# A nanobody against a Bradyrhizobium multiubiquitin domain protein

The starting design was a nanobody that lay across a short helix and the neighbouring loops of its target, a multiubiquitin domain-containing protein from an unclassified Bradyrhizobium.

Target sequence: MTNNDSRGSDHGDHGQQGPGGNEGSGGQGHDDQFTIVVNGRSKKWTKDKISYDELVALSGLPLPEGPNPGFTITYHNGPDHTDGTVVPGQSVKVRNGMIFNVTPTNQS

Starting nanobody: QVQLQESGGGLVQAGGSLRLSCAASGNISSIKLMGWYRQAPGKEREFVAGIYEDLTVYADSVKGRFTISRDNAKNTVYLQMNSLKPEDTAVYYCAAFDVRVMRAYWGQGTQVTVSS

The two are predicted to dock like this:
């Protein structure tokens, strides 16, 4: 990469190469690798489940302010092609292509 | 009742390196999500890096230059900042999120100034 800029150019000059055998997961003793989407960005995920806290971390959102901080997490294309939510303390099974939206819930 | 104390800020020349530390104290057993944010003059606070157990996440503007890490024995999170640029000049804040009580905690911030 010639430049990691944050000015809104696409990341990577030709889009993503798929996960090659040369990445940290490619020969490390597991072959289950998911591609999930978090707030419109593709992420690699290697565990069978993903937690509320992990999704908040992946989102990179500012921590909520105010008297009721938290996040609303919804998903599409989950197990059995279902939609649902992830609440604090919960983990959900990951399915390839699962789409998460992480939104701050602190409003007053 | 969580306190976060940042340290390691200062003045550095462009291309240089700096390491920030954030020590957490108090009732921290449930604090697993921590991160760094920064605010430049006249700009909104923006996410820089986060860590949850083995998971690390970076803003696009710092990926490849900054590394977040955690020492659980010291309850301390670090931000190693390499290849610093003048645009990295900001007050850097440590933050923690406690899901059990749905609270965010912030440090007071540490100034990082990168001169050309």
């Amino acid at each position: 990469m010639t430049n990691n800029d944050s000015r809104g150019s696409d990341h990577g000059d030709h889009g993503q190469q798929g996960p090659g055998g040369n990445e940290g997961s490619g020969g490390q003793g597991h072959d289950d690798q998911f591609t999930i989407v978090v707030n419109g960005r593709s992420k690699k995920w290697t565990k069978d489940k993903i937690s509320y806290d992990e999704l908040v971390a992946l989102s990179g959102l500012p921590l909520p302010e105010g008297p009721n901080p938290g996040f609303t997490i919804t998903y599409h294309n989950g197990p059995d092609h279902t939609d649902g939510t992830v609440v604090p303390g919960q983990s959900v099974k990951v399915r390839n292509g699962m789409i998460f939206n992480v939104t701050p819930t602190n409003q007053s | 009742q969580v306190q976060l104390q940042e340290s390691g800020g200062g003045l550095v020349q462009a291309g240089g390196s700096l390491r920030l530390s954030c020590a957490a104290s108090g009732n921290i057993s449930s604090i697993k999500l921590m991160g760094w944010y920064r605010q430049a003059p006249g700009k909104e606070r923006e996410f820089v890096a986060g860590i949850y157990e083995d998971l690390t996440v970076y803003a696009d503007s710092v990926k490849g230059r900054f590394t977040i890490s955690r020492d659980n024995a010291k309850n301390t999170v670090y931000l190693q900042m390499n290849s610093l640029k003048p645009e990295d000049t900001a007050v850097y804040y440590c933050a923690a999120f406690d899901v059990r009580v749905m609270r965010a905690y912030w440090g007071q911030g540490t100034q990082v100034t990168v001169s050309s």

Residues are numbered sequentially along each chain, without an antibody numbering scheme. The binder's CDR2 loop faced the helix, from target Asp53 to Leu58. Its CDR3 loop reached from the helix to target Leu63, Pro69 and Pro88, while framework residues Tyr37, Phe47 and Trp106 covered the stretch from target Gly60 to Leu63.

All structures and binding changes described here came from a computer model, and none was measured. Each candidate was made from, and compared with, the best design so far, called the baseline.

## CDR2 and the target helix

The first candidate changed binder tyrosine 52 to arginine and alanine 96 to proline. The tyrosine had hydrogen-bonded to target Asp53 and rested against Asp53 and Glu54, while the alanine only grazed target Leu63. What followed for predicted binding was severe impairment, and the model found no reliable placement. Arginine suited the acidic patch in charge, but losing the ring, or straining the backbone with proline, may have mattered more.

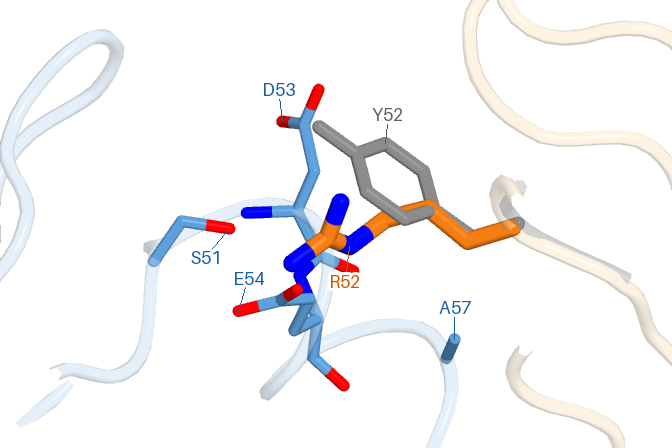
Tyrosine 52 to arginine, overlaid on the earlier pose near target Asp53 and Glu54, with the old side chain gray, the new one orange and target residues blue. Each close-up shows one of several predicted models, with close polar atoms joined by dashes; some don't hold up in repeat predictions, and the text doesn't count them.

Next came binder valine 57 to methionine and methionine 102 to phenylalanine. The valine had touched target Ala57 and Leu58, and the methionine Pro69, Gly70 and Pro88. This variant was expected to bind more weakly than the baseline. Its pose was uncertain, leaving no contacts to explain the loss.

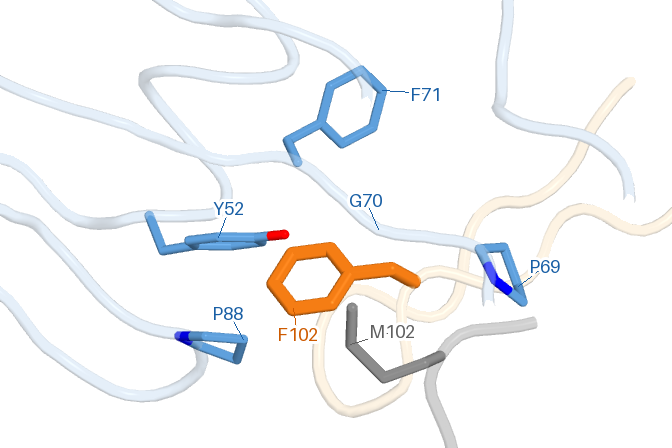
Methionine 102 to phenylalanine, overlaid on the earlier pose near target Pro69, Gly70 and Pro88.

Binder tyrosine 52 to histidine was paired with valine 57 to leucine, altering the contacts with target Asp53 and Leu58 together. Predicted affinity came out far behind, with no dependable pose. Histidine is aromatic and can hydrogen-bond, but it may have lacked tyrosine's reach.

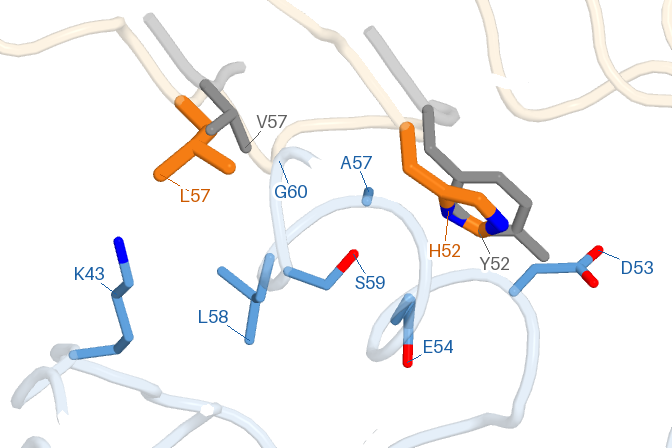
Tyrosine 52 to histidine and valine 57 to leucine, with target Asp53, Glu54, Ala57 and Leu58.

## The helix and the Leu63 loop

Another candidate changed binder lysine 32 to arginine and phenylalanine 97 to tyrosine. The lysine had no lasting target contact, whereas the phenylalanine lay against target Leu63, Pro69 and Phe71. With these substitutions the modelled complex stayed about as stable as before. Arg32 also remained unengaged. Tyr97 kept Leu63 and Phe71 and hydrogen-bonded to the Pro69 backbone, a gain perhaps offset by the cost of removing water from its hydroxyl.

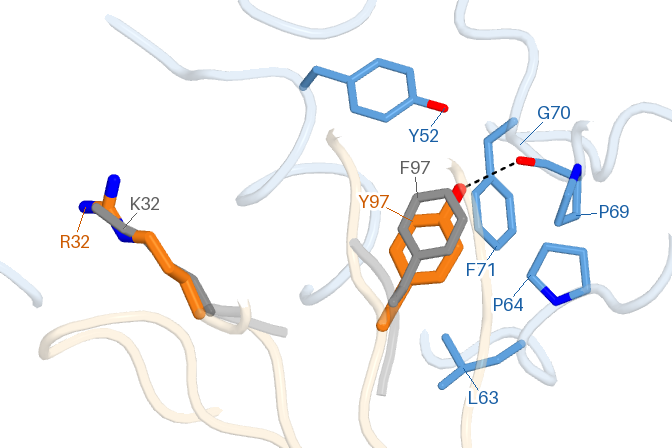
Phenylalanine 97 to tyrosine and lysine 32 to arginine, with target Leu63, Pro69 and Phe71.

The binder was then changed by tyrosine 52 to glutamine and alanine 104 to glycine, removing the ring beside target Asp53 and a methyl group against target Leu63. The predicted consequence was a large impairment, and no pose could be trusted. Glutamine can hydrogen-bond but offers no flat ring for packing, a possible cause that could not be separated from the glycine's effect.

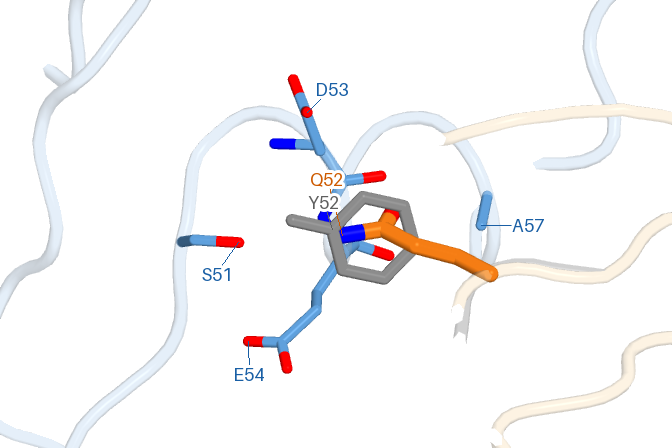
Tyrosine 52 to glutamine, overlaid on the earlier pose near target Asp53 and Glu54.

Binder tyrosine 52 to leucine and valine 57 to isoleucine again altered the contacts with target Asp53, Glu54, Ala57 and Leu58. Weaker binding than the baseline's was expected, and the placement was unresolved. Every replacement of binder Tyr52 had fared poorly, suggesting that both ring and hydroxyl mattered, although none was tested alone.

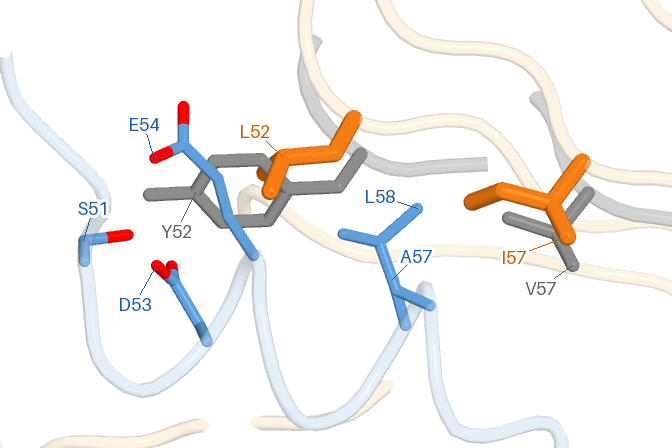
Tyrosine 52 to leucine and valine 57 to isoleucine, with target Asp53, Glu54, Ala57 and Leu58.

Binder valine 57 to isoleucine was also combined with alanine 104 to threonine, at the contacts with target Leu58 and Leu63 respectively. Computed affinity fell behind the baseline's. Both substitutions added bulk that may not have fitted, but there was no credible pose to confirm this.

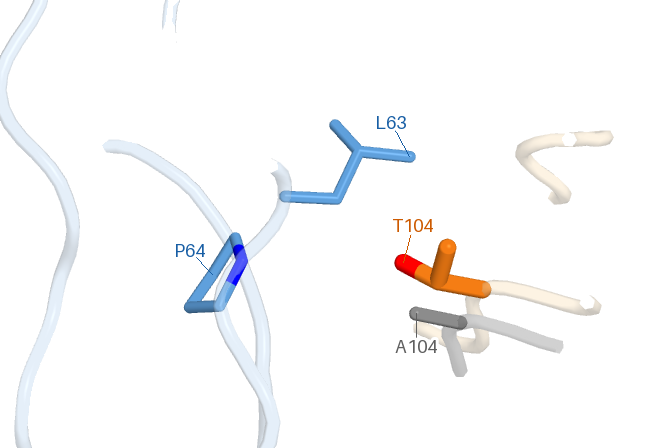
Alanine 104 to threonine, with target Leu63 and Pro64.

## The nonpolar contacts of the CDR loops

The next candidate changed binder leucine 33 to valine and leucine 55 to valine. Leu33 had rested on target Val56 and Ala57, and Leu55 on Trp45, Glu54 and Leu58. Owing to the pair, the predicted complex weakened sharply and its arrangement became uncertain. The shorter side chains plausibly left gaps along the helix.

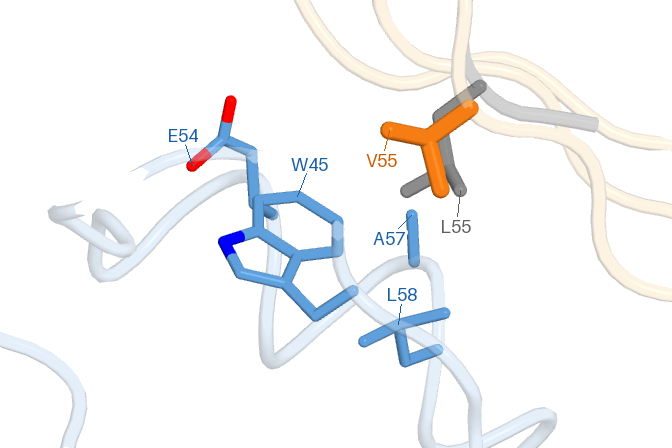
Leucine 55 to valine, with target Trp45, Glu54, Ala57 and Leu58.

Binder leucine 33 to proline and phenylalanine 97 to valine altered the residues against target Val56 and Ala57 and against Leu63, Pro69 and Phe71. Predicted binding suffered severely, and no convincing pose emerged. Both substitutions removed nonpolar surface, and proline may also have distorted the backbone.

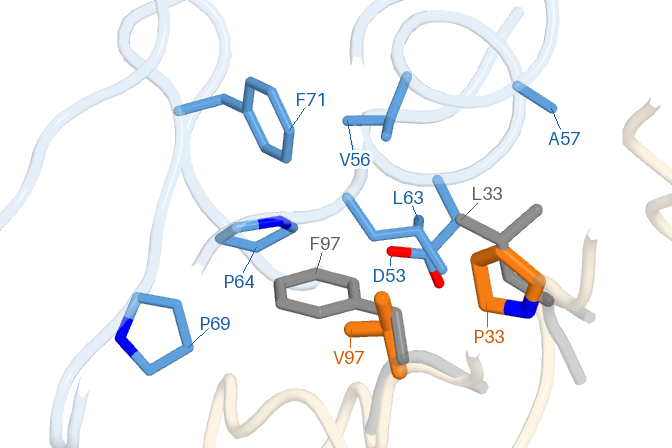
Phenylalanine 97 to valine and leucine 33 to proline, with target Val56, Ala57, Leu63 and Phe71.

Binder valine 99 to phenylalanine came with valine 101 to isoleucine. Val99 had touched target Tyr52, Asp53 and Pro88, while Val101 had no consistent partner. This variant was expected to bind far more tightly, and it became the baseline. In a shifted pose, Phe99 lay against target Tyr52, Asp53 and Val56, and Ile101 remained unengaged. Binder Leu33 lost Val56, and binder Trp106 gained a hydrogen bond to target Glu65. The larger ring probably covered the start of the helix better, though its contribution was not isolated.

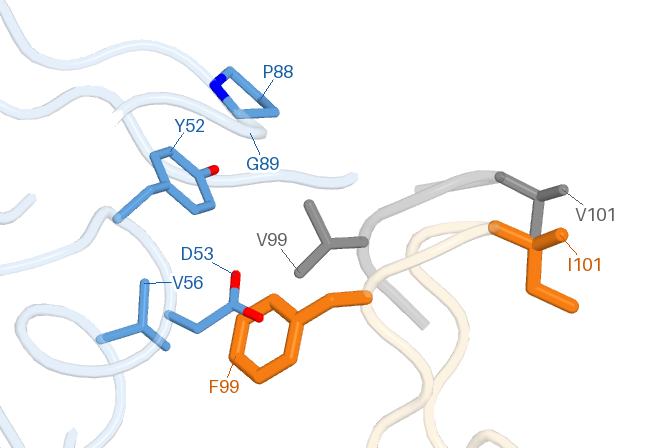
Valine 99 to phenylalanine and valine 101 to isoleucine, with target Tyr52, Asp53, Val56 and Pro88.

On this baseline, binder phenylalanine 97 to arginine was paired with arginine 100 to threonine. Phe97 now touched target Leu63, Pro64 and Phe71, and Arg100 had no regular contact. Predicted affinity came out about even, so neither substitution was kept. Thr100 stayed unengaged, while Arg97 leaned on Leu63 and hydrogen-bonded to the target Leu61 backbone. As the pose shifted, binder Tyr37 moved its hydrogen bond from that backbone to target Gly60. Arginine's long stem and polar tip may have compensated for the ring.

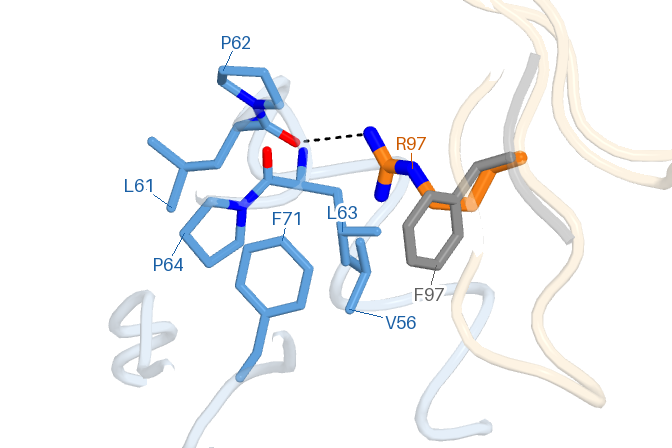
Phenylalanine 97 to arginine, with target Leu61, Leu63, Pro64 and Phe71.

## The surface around Trp45 and Leu58

The following candidate changed binder leucine 55 to phenylalanine and methionine 102 to isoleucine. The leucine had met target Trp45 and Leu58, and the methionine target Tyr52, Pro69 and Pro88. The modelled complex weakened greatly. Phe55 added Glu54 and Ala57, but Ile102 kept only Pro69, and the binder shifted and lost the hydrogen bond from its Tyr52 to target Asp53. The wider contact at position 55 apparently could not make up for these losses.

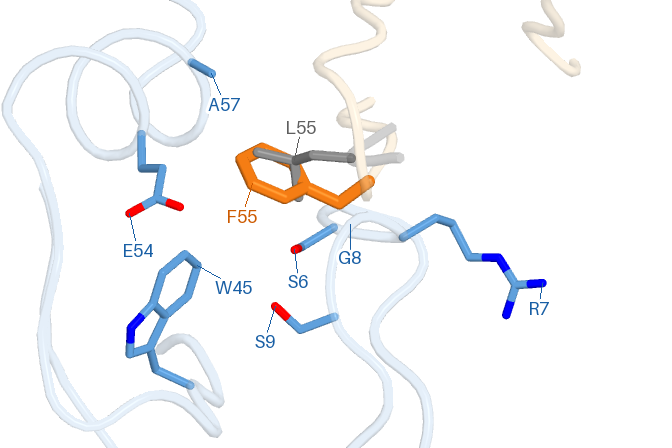
Leucine 55 to phenylalanine, with target Trp45, Glu54 and Ala57.

The binder was next changed by leucine 33 to phenylalanine and valine 57 to phenylalanine, where the old residues touched target Ala57 and Leu58 respectively. What followed was a predicted impairment. Phe33 still met only Ala57, and Phe57 covered Ala57 and Leu58, but the pose moved and binder Leu55 lost Leu58. The rings may have displaced existing packing more than they added to it.

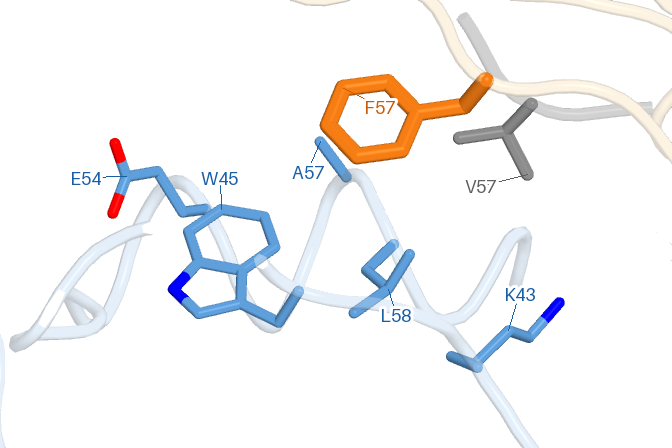
Valine 57 to phenylalanine, with target Lys43, Trp45, Ala57 and Leu58.

Binder valine 57 to asparagine was combined with alanine 104 to glycine, replacing residues that touched target Leu58 and Leu63 respectively. Tighter binding was expected, and this candidate became the baseline. Asn57 kept the Leu58 contact and hydrogen-bonded to target Lys43 and the backbones of Ala57 and Leu58. Gly104 formed a backbone hydrogen bond with target Pro64, and in the shifted pose binder Trp106 exchanged its bond to Glu65 for one to the Leu63 backbone.

The amide probably satisfied backbone groups exposed at the helix end, while glycine let the chains approach closely. The earlier loss with glycine 104 may therefore have reflected its companion substitution at binder Tyr52.

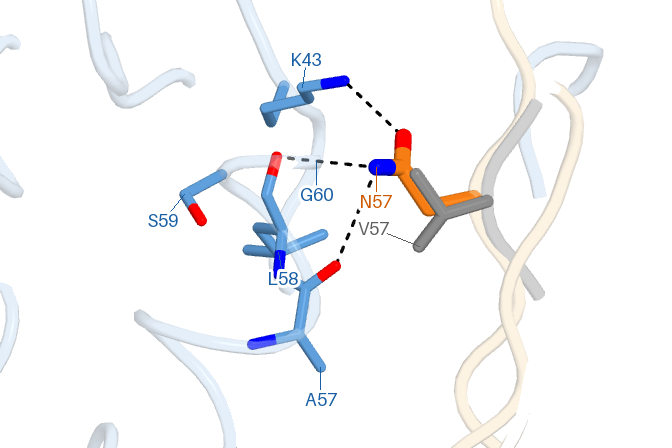
Valine 57 to asparagine, with target Lys43, Ala57 and Leu58.

Then came binder leucine 55 to isoleucine and phenylalanine 97 to isoleucine. The leucine had touched target Met1, Trp45, Glu54 and Leu58, and the phenylalanine Leu63 and Phe71. Computed affinity came out behind. Ile55 traded Met1 for Ala57, and Ile97 met Leu61, Leu63 and Pro64 but not Phe71. The binder shifted, gaining packing around target Leu61 while losing the hydrogen bonds from its Tyr52 to Asp53 and its Asn57 to Ala57. The altered shapes seemed to pull CDR2 out of register.

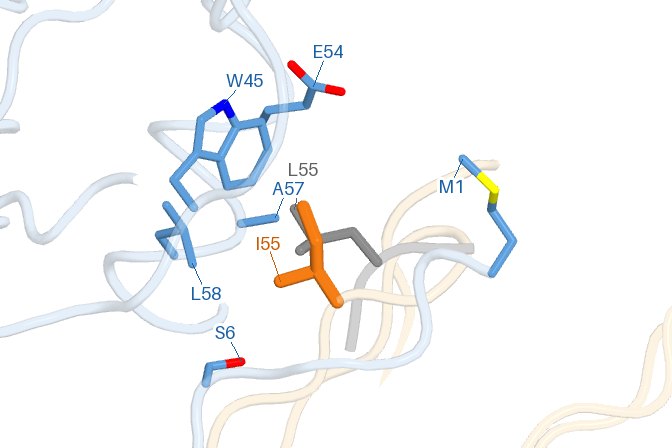
Leucine 55 to isoleucine, with target Met1, Trp45, Glu54 and Leu58.

## The helix ends and the adjoining backbone

Binder asparagine 57 to tryptophan accompanied phenylalanine 99 to arginine. The asparagine had bonded to target Lys43 and the helix backbone, and the phenylalanine had covered target Tyr52, Asp53 and Val56. The predicted complex stayed about as strong, and the baseline was retained. The pose, however, was different. Trp57 met target Ala57, Gly60 and Leu63 and bonded to the Leu61 backbone. Arg99 formed a salt bridge with Asp53 and hydrogen bonds to Asn68 and the Pro69 backbone. This suggested an alternative fit, and said little about either residue in the baseline pose.

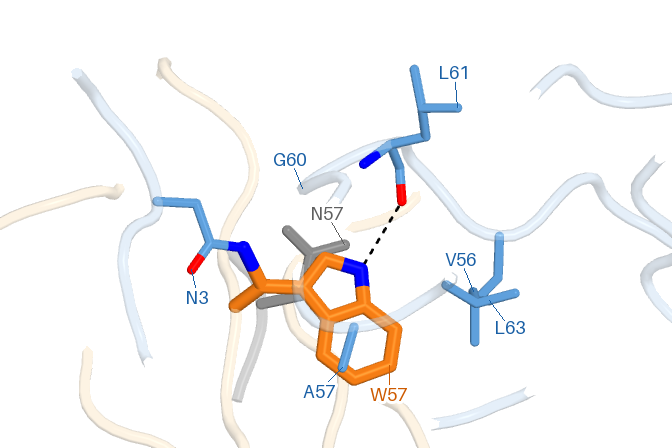
Asparagine 57 to tryptophan, with the old binder overlaid on the new pose near target Ala57, Gly60, Leu61 and Leu63.

A further candidate changed binder asparagine 57 to methionine and glycine 104 to glutamate. The old residues had bonded to target Lys43 and the helix end, and to the Pro64 backbone, respectively. The predicted result was severe impairment. Met57 merely rested on Ala57 and Leu58, Glu104 lay against target Glu65, and binder Tyr37 lost its packing on Leu61 and Leu63. Lost hydrogen bonds and neighbouring negative charges were both plausible causes.

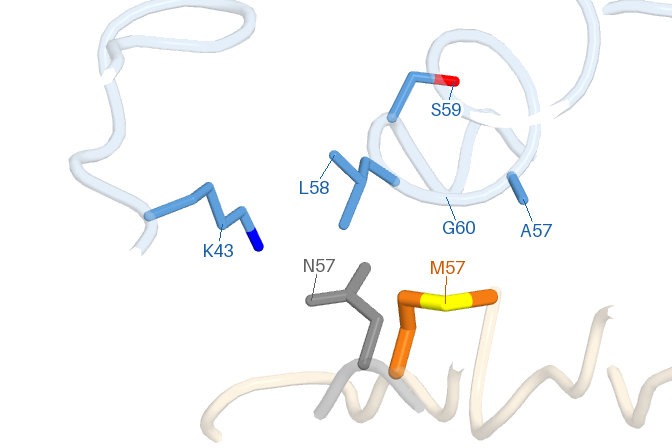
Asparagine 57 to methionine, with target Lys43, Ala57 and Leu58.

Binder leucine 55 to phenylalanine was also tried with glycine 104 to alanine, altering the packing on target Trp45 and Leu58 and the residue bonded to Pro64. This variant was expected to bind far more weakly. Phe55 met Trp45, Ala57 and Leu58, while Ala104 touched Leu63 without the Pro64 bond. The pose shifted, breaking the hydrogen bonds from binder Tyr52 to Asp53 and binder Trp106 to Leu63. Both sites probably had little spare room in this arrangement.

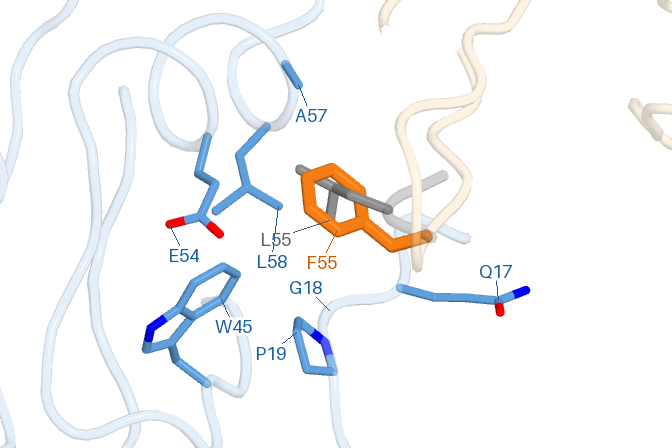
Leucine 55 to phenylalanine, with target Trp45, Glu54, Ala57 and Leu58.

## The interface as a whole

The best design carried valine 57 to asparagine, valine 99 to phenylalanine, valine 101 to isoleucine and alanine 104 to glycine. Its interface was modelled with confidence, and its predicted binding far exceeded that of the start.

Final nanobody: QVQLQESGGGLVQAGGSLRLSCAASGNISSIKLMGWYRQAPGKEREFVAGIYEDLTNYADSVKGRFTISRDNAKNTVYLQMNSLKPEDTAVYYCAAFDFRIMRGYWGQGTQVTVSS

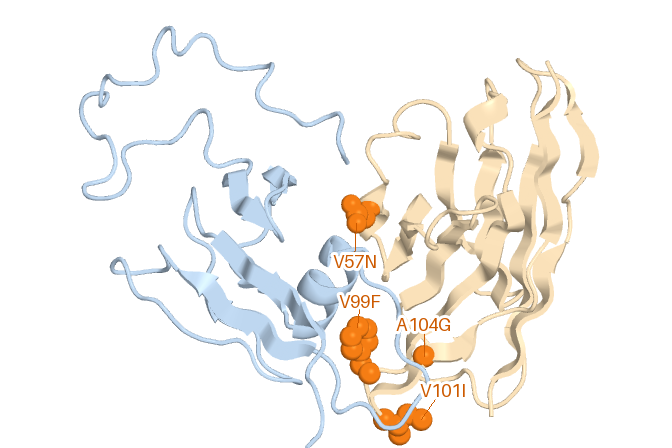
The final complex, with the target pale blue, the binder pale orange and the side chains that differ from the start as orange spheres.

The predictions favored a binder that covered the target's nonpolar patches and met its exposed backbone with hydrogen bonds. Along the helix, this meant binder Tyr52 bonded to target Asp53, Phe99 against target Tyr52 and Val56, Leu55 beside Trp45, and the small polar Asn57 near Lys43. Along the loops, it meant a long or aromatic residue at binder position 97 against Leu63, flexible Met102 reaching Pro69 and Pro88, and Gly104 close to Pro64. Binder Tyr37, Phe47 and Trp106, and the salt bridge from binder Asp60 to target Arg41, were part of the interface but were never varied.

The predictions disfavored replacing binder Tyr52, Leu33, Leu55 or Met102, using larger aliphatic residues at 57 or short branched ones at 97, and adding bulk or negative charge at 104. Because all substitutions came in pairs, these preferences remained inferences, best supported where the same pattern recurred.